The target is a tyrosine-type recombinase/integrase from Mycobacterium, possibly a single domain of it.

Target sequence: YPKQPPRPAGDDVWQAALAKADRRIELMIRLAGEAGLRRAEAAQAHTGDLMDGGLLLVHGKGGKRRIVPISDYLAALIRDTPHGYLFPNGTGGHLTAEHVGKLVSRALPGDAT

Starting antibody Fv, numbered sequentially along each chain: VH: EVKLQESGGGLVQPGGSLKLSCATSGFTFSRYEMYWVRQTPEKRLEWVAYIDPDGDNKYYPDTVKGRFTISRDNAKNTLYLQMSRLKSEDTAMYYCARGEDTYGMDYWGQGTTVTVSS VL: DIVLTQSPSSLSASLGDTITITCHASQNIWIFLSWYQQKPGNIPKLLIYKASNLHTGVPSRFSGSGSGTGFTLTISSLQPEDIATYYCQQNFEHPSTFGGGTKLEIK

The predicted pose of the binder on its target:
């Protein structure tokens, strides 16, 4: 396939984005970078997915689930989030995977899209 | 007060179709996942359909996949189950229930009976 | 599909007793198990979610424990209104599955 697929973010791009992010964007970036969530998985994330011992339930494709370890800091961010979806859309649901992807992409320095 | 009320059940012959409705009130319907759960004459509980708050994700067990379709109208606070190619094994009390993530199904309707008999 | 096996299938006990009902999952479901009570002629009601958390309004004589594949519902100080069938349900993945039920009678 001829280029250009989006480049994956490097560690320095990741750290620069974290330094500038508001709380919601920081949460998105950390779910993607630290916990390895895909944008569709992050979009569905819910405060009820946080488990004791720094574990997070991930809502995978097709209704399949997995458990991933997360840092104490990320767990605290989730714990401080009001009950419900981590990224609500204002009408009862959550942001789309596409919308989450756009927000994260815009937050990355140098546009590593 | 949270209320869920099913309707549309009845007697139908094998191969037939029915559409169940669940009217809801007393909560913000669009914020909740919704389920259809059936209870057989033997009193076994079986989940038969799931729909997320926006209607983007729908899941079914293999026993009904391809025959049952869950849908929701958030403007009308109403959940639906379209059942096609009904079999005698589908005879049950059908409940709608609301859920939130992994917190279980905290409110159930009163149920509507579907009987599939020749 | 994740199979839940409840034990016993039926149970007879005296008022004031403490009883336990078990639910075994065919694979690790961590803590994602709910318990429901269905009194005769009534609809199911949520008792416990995430293995050990009491749903609002549930008396404290009900308790849940367990993780992984083994789970227990405990009812202490059994009351006449506890006559019911009890079901476990896994909320870990779709399709969500139920145990076969445990019918509790008070002698």
């Amino acid at each position: 396939y001829p280029k250009q697929p989006p480049r994956p973010a490097g560690d320095d791009v990741w750290q620069a984005a974290l330094a500038k992010a508001d709380r919601r964007i920081e949460l998105m970036i950390r779910l993607a970078g630290e916990a390895g969530l895909r944008r569709a998985e992050a979009a569905q994330a819910h405060t009820g997915d946080l488990m004791d011992g720094g574990l997070l339930l991930v809502h995978g494709k097709g209704g399949k689930r997995r458990i991933v370890p997360i840092s104490d800091y990320l767990a605290a961010l989730i714990r401080d989030t009001p009950h419900g979806y981590l990224f609500p859309n204002g009408t009862g649901g959550h942001l789309t995977a596409e919308h989450v992807g756009k927000l994260v992409s815009r937050a990355l320095p140098g546009d590593a899209t | 007060e949270v209320k869920l009320q099913e309707s549309g059940g009845g007697l139908v012959q094998p191969g037939g179709s029915l559409k169940l409705s669940c009217a809801t009130s007393g909560f913000t319907f669009s914020r909740y996942e919704m389920y259809w759960v059936r209870q057989t004459p033997e009193k076994r509980l079986e989940w038969v359909a799931y729909i997320d708050p926006d209607g983007d994700n729908k899941y079914y067990p293999d026993t009904v996949k391809g025959r049952f379709t869950i849908s929701r109208d958030n403007a009308k606070n109403t959940l639906y189950l379209q059942m096609s190619r009904l079999k005698s094994e589908d005879t049950a009390m059908y409940y709608c229930a609301r859920g939130e993530d992994t917190y279980g199904m905290d409110y159930w309707g009163q149920g509507t009976t579907v009987t599939v008999s020749s | 599909d994740i199979v839940l096996t409840q034990s016993p299938s039926s149970l007879s006990a005296s008022l004031g007793d403490t009883i336990t009902i078990t639910c075994h999952a065919s694979q690790n479901i961590w803590i994602f198990l709910s318990w429901y009570q269905q009194k005769p002629g009534n609809i199911p009601k949520l008792l416990i979610y995430k293995a050990s958390n009491l749903h609002t309004g549930v008396p404290s004589r009900f308790s849940g424990s367990g993780s992984g594949t083994g789970f227990t519902l405990t009812i202490s100080s059994l009351q006449p209104e506890d006559i019911a069938t009890y079901y476990c349900q896994q909320n870990f993945e779709h399709p969500s599955t139920f145990g076969g039920g445990t019918k509790l009678e008070i002698k």

None of these antibodies has been made or tested, so all structures and effects on binding are predictions.

## Variant 1: heavy 30, 31, 59 and 100

Heavy Ser30Glu, Arg31Ser, Tyr59Gln and Glu100Pro together are expected to reduce affinity sharply. In the starting design, heavy Ser30 and Arg31 meet target Thr91 and Gly92 respectively, heavy Tyr59 lies against target Gly62 and Gly63, and heavy Glu100 hydrogen-bonds to target His46 and His83. Proline cannot supply those bonds, but the variant has no reliable bound model, and no single substitution can be blamed.

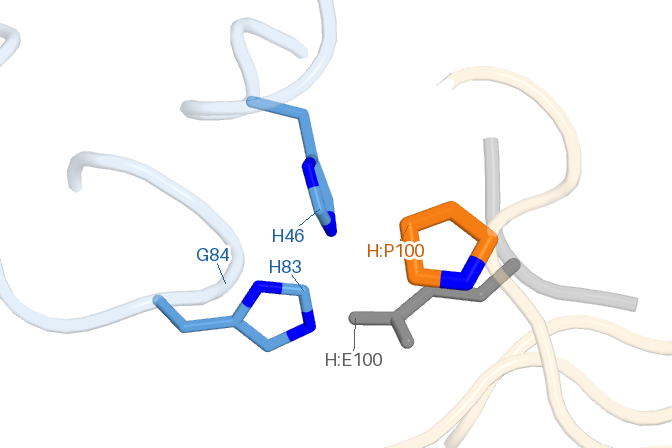
Heavy Glu100Pro, with the old side chain in gray, the new in orange, and target His46, His83 and Gly84 in blue. Only one of the repeated predictions is pictured each time, with dashes for its possible hydrogen bonds; some don't hold up in repeat predictions, and the text doesn't count them.

## Variant 2: heavy 33

Heavy Glu33Asp gives a poorer predicted binder. The glutamate only grazes target Tyr85, and the variant's placement is uncertain. So slight a contact does not explain the cost of a shorter acid.

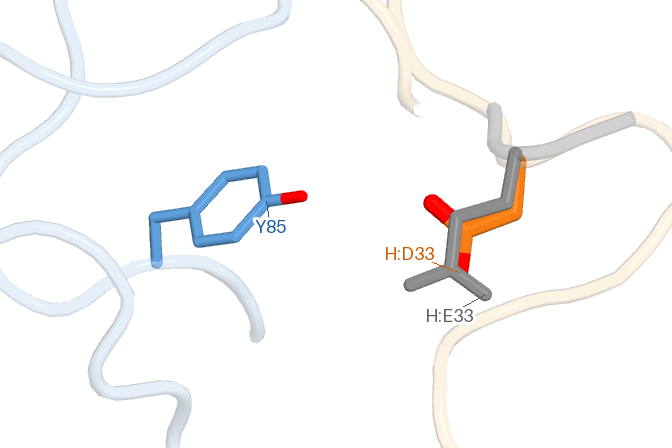
Heavy Glu33Asp beside target Tyr85.

## Variant 3: heavy 101

Heavy Asp101Leu is expected to reduce affinity greatly. The aspartate rests against target His46 and hydrogen-bonds to target His59, though it lies near the like charge of target Asp49. Leucine removes that charge, yet no dependable binding mode emerges. This polar site probably needs a compact hydrogen-bonding group.

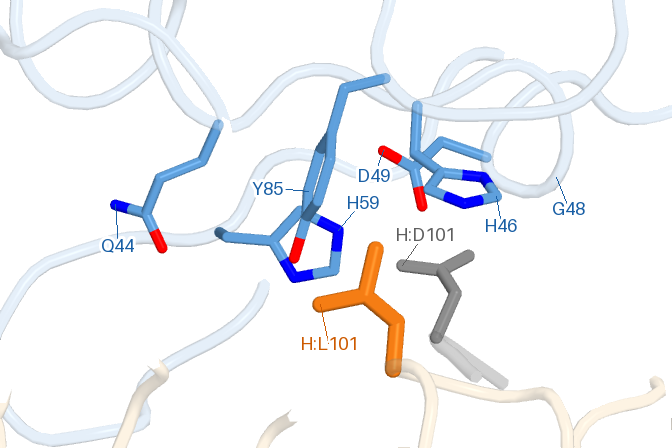
Heavy Asp101Leu among target His46, Asp49 and His59.

## Variant 4: light 92

With light Phe92Tyr, the antibody is a poorer predicted binder. Both residues nestle against target Leu57, Arg65 and Ile67 and hydrogen-bond through their backbone to that arginine. The unchanged contacts offer no explanation, although a hydroxyl may be costly to bury in this largely nonpolar patch.

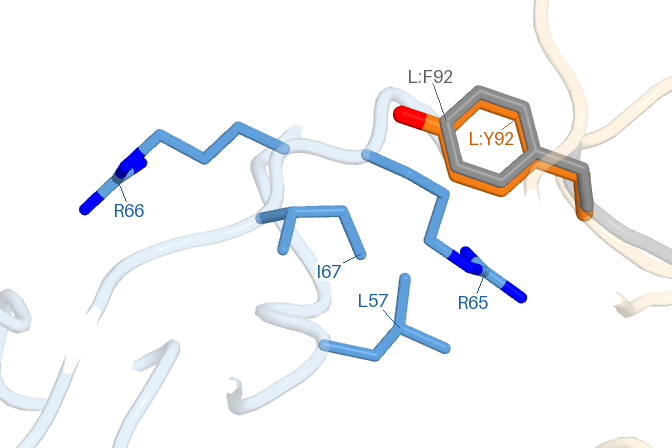
Light Phe92Tyr with target Leu57, Arg65 and Ile67.

## Variant 5: heavy 57, light 30, 32 and 92

Combining heavy Asn57Ser with light Trp30Val, Phe32Trp and Phe92Glu yields a much poorer predicted binder. Heavy Asn57 merely brushes target Gln44, whereas the three light-chain aromatics together cover target Met51, Leu57 and Ile67. The variant cannot be placed reliably. Reshaping that hydrophobic cover and adding a charge to it plausibly spoils the fit.

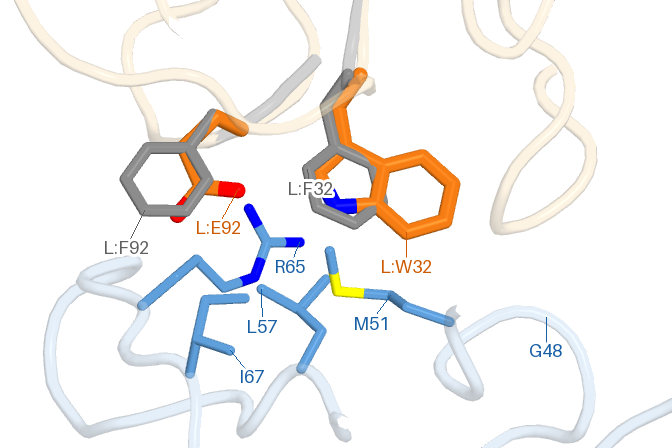
Light Phe32Trp and Phe92Glu, overlaid on the earlier design's pose, with target Met51, Leu57, Arg65 and Ile67.

## Variant 6: light 93

Light Glu93Asp is expected to enhance affinity. Glutamate forms a salt bridge with target Lys64, while aspartate lies against that lysine and hydrogen-bonds to the backbone of target Arg65. The shorter side chain seems to fit this target strand more closely. This variant replaces the starting design as the current lead.

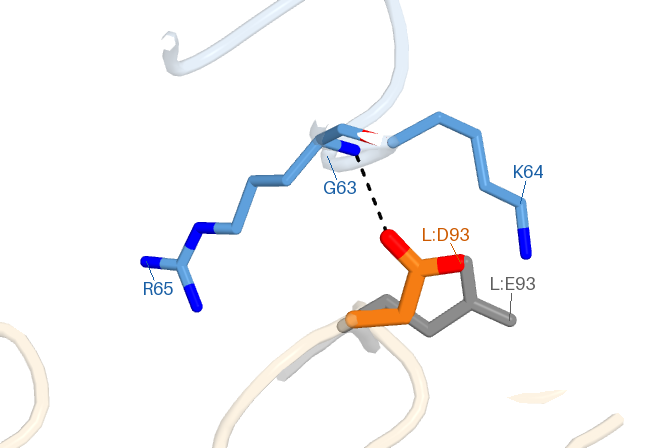
Light Glu93Asp beside target Gly63, Lys64 and Arg65.

## Variant 7: light 94

Light His94Tyr makes a far poorer predicted binder than the current lead. The histidine sits against target Gly63, and its backbone hydrogen-bonds to target Gly63 and Lys64. Tyrosine leaves the bound arrangement unresolved, perhaps because its larger ring disturbs this close backbone approach.

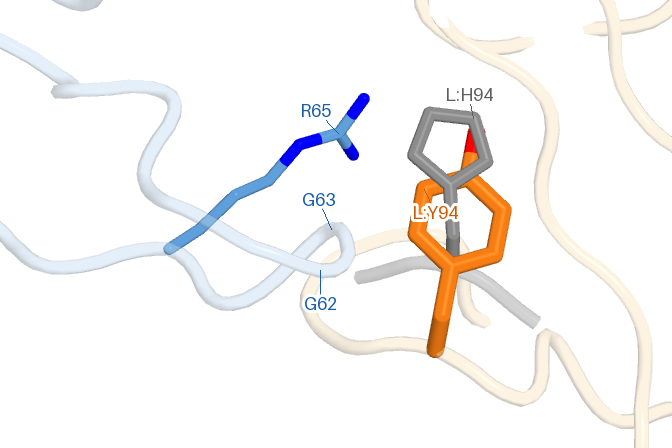
Light His94Tyr near target Gly62, Gly63 and Arg65.

## Variant 8: heavy 54, light 55, 93 and 96

Heavy Asp54Ser with light His55Ala, Asp93Glu and Ser96Gly leaves predicted affinity about the same. Heavy 54 loses its hydrogen bond to target Asn89. Light Glu93 regains the salt bridge to target Lys64, while light His94 loses its backbone bond to that lysine. Light 55 and 96 make no lasting contact before or after. The effects may be small or may cancel, and the current lead stays.

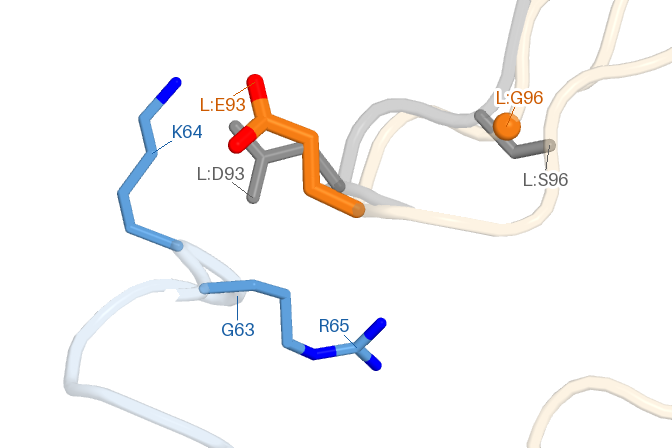
Light Asp93Glu and Ser96Gly with target Gly63, Lys64 and Arg65.

## Variant 9: heavy 30, 100 and 102, light 93

Heavy Ser30Ala, Glu100Asp and Thr102Ile plus light Asp93Asn are expected to reduce affinity substantially. Alanine lacks the hydroxyl that bonds to the backbone of target Thr91, and a shorter acid may not reach target His46 and His83. Isoleucine adds bulk where threonine skims target Gly48, Leu57 and Arg65, and asparagine removes a charge beside target Lys64. Without a trustworthy model of the complex, any of these could be responsible.

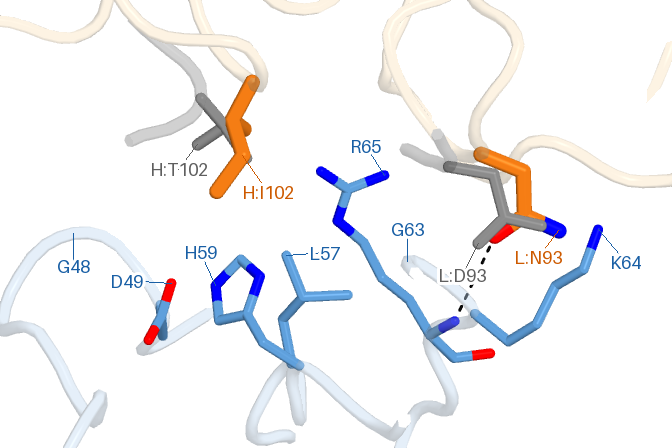
Light Asp93Asn and heavy Thr102Ile with target Gly48, Leu57, Lys64 and Arg65.

## Variant 10: light 32

Light Phe32Gly produces a much poorer predicted binder, with no well-defined placement. Glycine removes the ring that leans on target Met51 and Leu57 and may also loosen the loop. This suggests that hydrophobic coverage matters here.

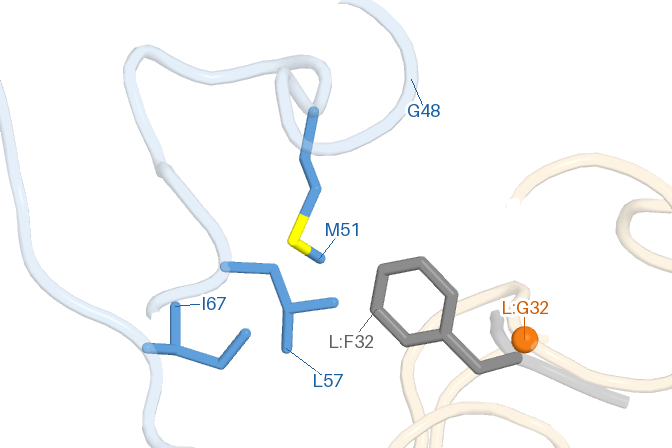
Light Phe32Gly, overlaid on the earlier design's pose, with target Met51, Leu57 and Ile67.

## Variant 11: heavy 31, 56 and 101, light 94

Together, heavy Arg31Tyr, Asp56Ser and Asp101Ile and light His94Tyr are expected to reduce affinity markedly. Heavy Arg31 touches target Gly92, heavy Asp56 has no stable contact, and the new contacts are uncertain. Light His94Tyr is already damaging alone, and isoleucine resembles the leucine tried beside target His59, so these two are the likeliest causes.

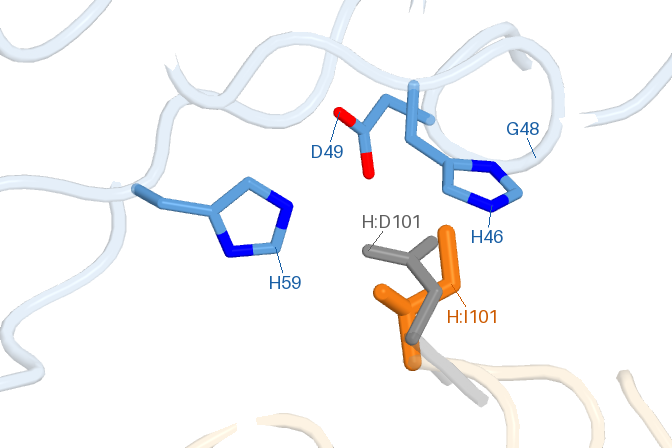
Heavy Asp101Ile among target His46, Gly48, Asp49 and His59.

## Variant 12: heavy 103

The heavy Tyr103Val variant is a far poorer predicted binder. Tyrosine lies against target Gly48 and His83, whereas valine yields no convincing complex. A short, branched side chain probably cannot span the surface that the flat ring covers.

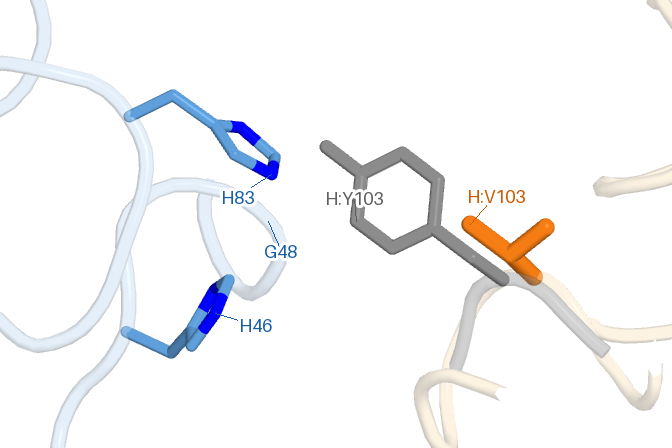
Heavy Tyr103Val near target His46, Gly48 and His83.

## Variant 13: heavy 31, 57, 101 and 103

Heavy Arg31Tyr, Asn57Lys, Asp101Asn and Tyr103Phe are jointly expected to enhance affinity, and all four enter the current lead. Heavy Tyr31 covers target Thr91 as well as Gly92. Heavy Lys57 settles against target Gln44 and hydrogen-bonds to target His94. Heavy Phe103 keeps the contacts with target Gly48 and His83, suggesting that the hydroxyl is dispensable.

Heavy Asn101 rests on target His46 and Gly48 and trades the bond to target His59 for one to target Asp49, turning a likely repulsion into a pairing. Elsewhere, heavy Pro53 loses contact with target Tyr85. The gain cannot be assigned to any one substitution.

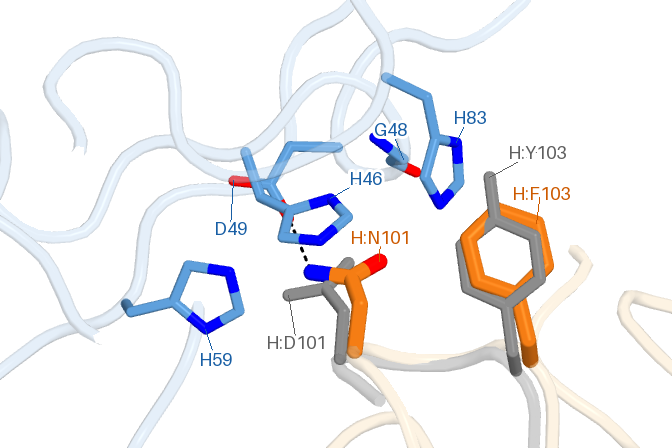
Heavy Asp101Asn and Tyr103Phe with target His46, Gly48, Asp49, His59 and His83.

## Variant 14: light 91

Light Asn91Glu gives a better predicted binder and joins the current lead. Either residue hydrogen-bonds to target Arg65 through its own backbone, so direct contacts do not account for the gain. Longer-range attraction to target Lys64 and Arg65 is one possibility.

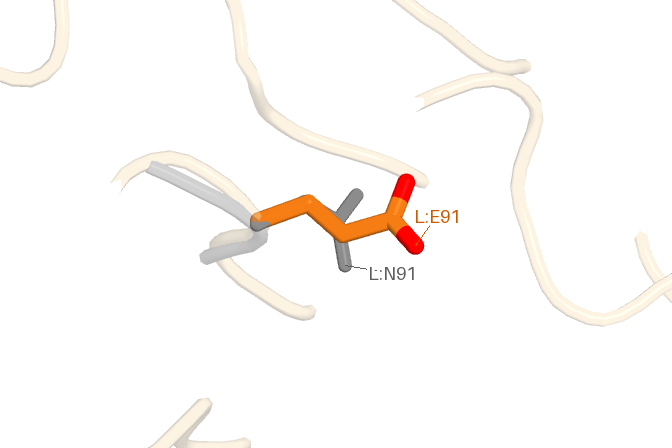
Light Asn91Glu, with no target residue close enough to be drawn.

## Variant 15: heavy 57 and 102, light 50 and 94

Heavy Lys57Ser and Thr102Tyr with light Lys50Gln and His94Gln make a much poorer predicted binder, whose position on the target is unclear. Serine probably cannot reach target His94, and tyrosine may crowd a site that threonine hardly touches. The glutamines replace light Lys50, which bonds to the backbone of target Gly48, and light His94, which pairs with target Gly63. Their separate effects are unknown.

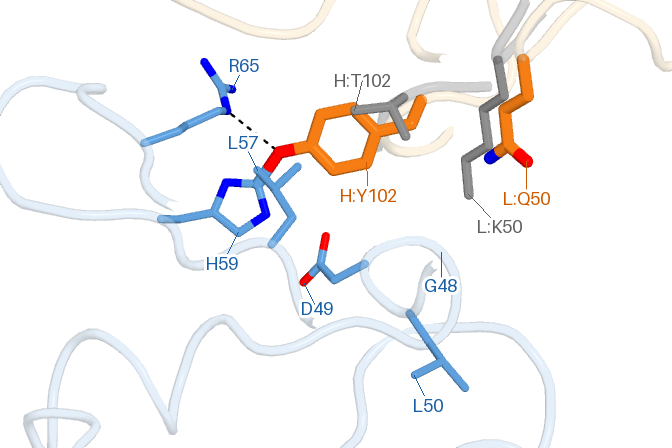
Heavy Thr102Tyr and light Lys50Gln with target Gly48, Asp49, Leu57 and Arg65.

## Variant 16: heavy 57, 101 and 103, light 93

Heavy Lys57Asp, Asn101Asp and Phe103Tyr plus light Asp93Glu are expected to reduce affinity steeply. Heavy Asp57 loses the bond to target His94, heavy Asp101 returns a negative charge beside target Asp49, and heavy Tyr103 keeps the ring contacts. Light Glu93 scarcely reaches the target, whereas Asp93 in the current lead has both a salt bridge to target Lys64 and a bond to the backbone of target Arg65. Light His94 also loses its bond to that lysine. The losses probably add up.

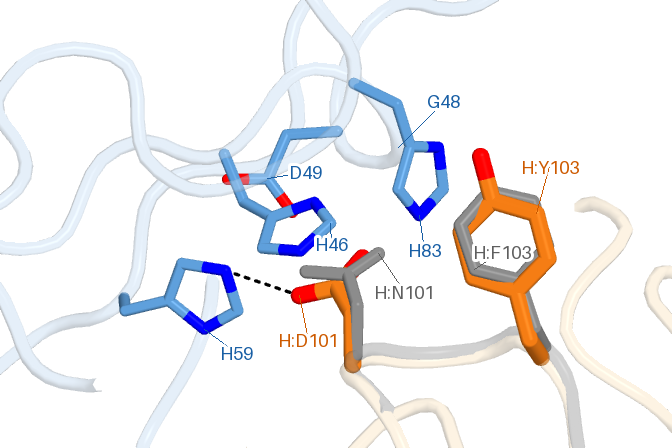
Heavy Asn101Asp and Phe103Tyr with target His46, Gly48, Asp49, His59 and His83.

## Variant 17: heavy 101

Heavy Asn101Gln results in a far poorer predicted binder. Glutamine still meets target His46 but loses the contact with target Gly48 and the hydrogen bond to target Asp49. The extra methylene apparently carries the same amide out of position.

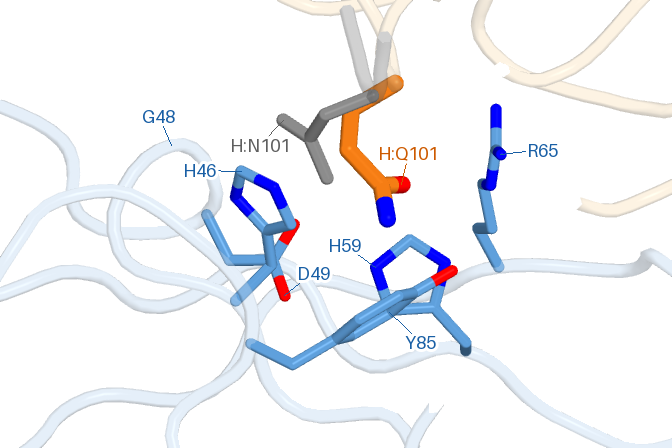
Heavy Asn101Gln among target His46, Gly48, Asp49 and His59.

## What the target wants

The best design is variant 14, a far better predicted binder than the start, with a confidently modelled interface. It carries heavy Arg31Tyr, Asn57Lys, Asp101Asn and Tyr103Phe, and light Asn91Glu and Glu93Asp.

Final sequence: VH: EVKLQESGGGLVQPGGSLKLSCATSGFTFSYYEMYWVRQTPEKRLEWVAYIDPDGDKKYYPDTVKGRFTISRDNAKNTLYLQMSRLKSEDTAMYYCARGENTFGMDYWGQGTTVTVSS VL: DIVLTQSPSSLSASLGDTITITCHASQNIWIFLSWYQQKPGNIPKLLIYKASNLHTGVPSRFSGSGSGTGFTLTISSLQPEDIATYYCQQEFDHPSTFGGGTKLEIK

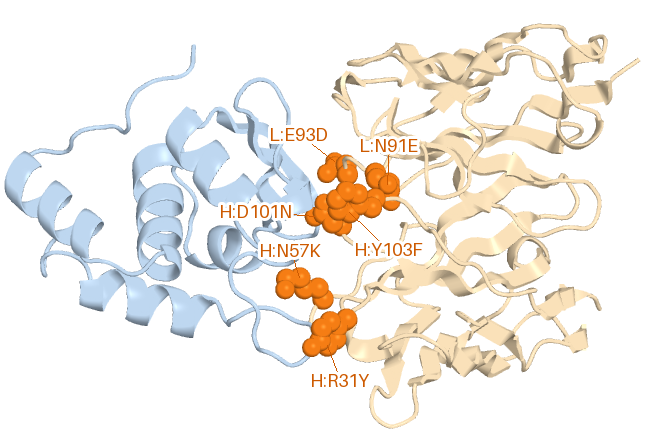
The final complex, with the target pale blue, the antibody pale orange, and side chains that differ from the start as orange spheres.

In the heavy chain, the predictions favor asparagine at 101 facing target Asp49, an aromatic ring at 103 over target Gly48 and His83, and keeping Glu100 against target His46 and His83. Heavy Tyr31 and Lys57 extend the interface, though the evidence for them and for Glu100 comes only from combined substitutions.

In the light chain, they favor keeping Trp30, Phe32 and Phe92 over target Met51, Leu57 and Ile67, with the two phenylalanines supported individually. Light Asp93 and His94 suit the target stretch from Gly63 to Arg65, and glutamate helps at light 91 for reasons the contacts leave open.

The predictions argue against aliphatic or longer side chains at heavy 101, removing the ring at heavy 103 or light 32, tyrosine at light 92 or 94, and shortening heavy Glu33. Side-chain length deserves as much care as charge, since a single methylene shifts predicted affinity at heavy 33, heavy 101 and light 93.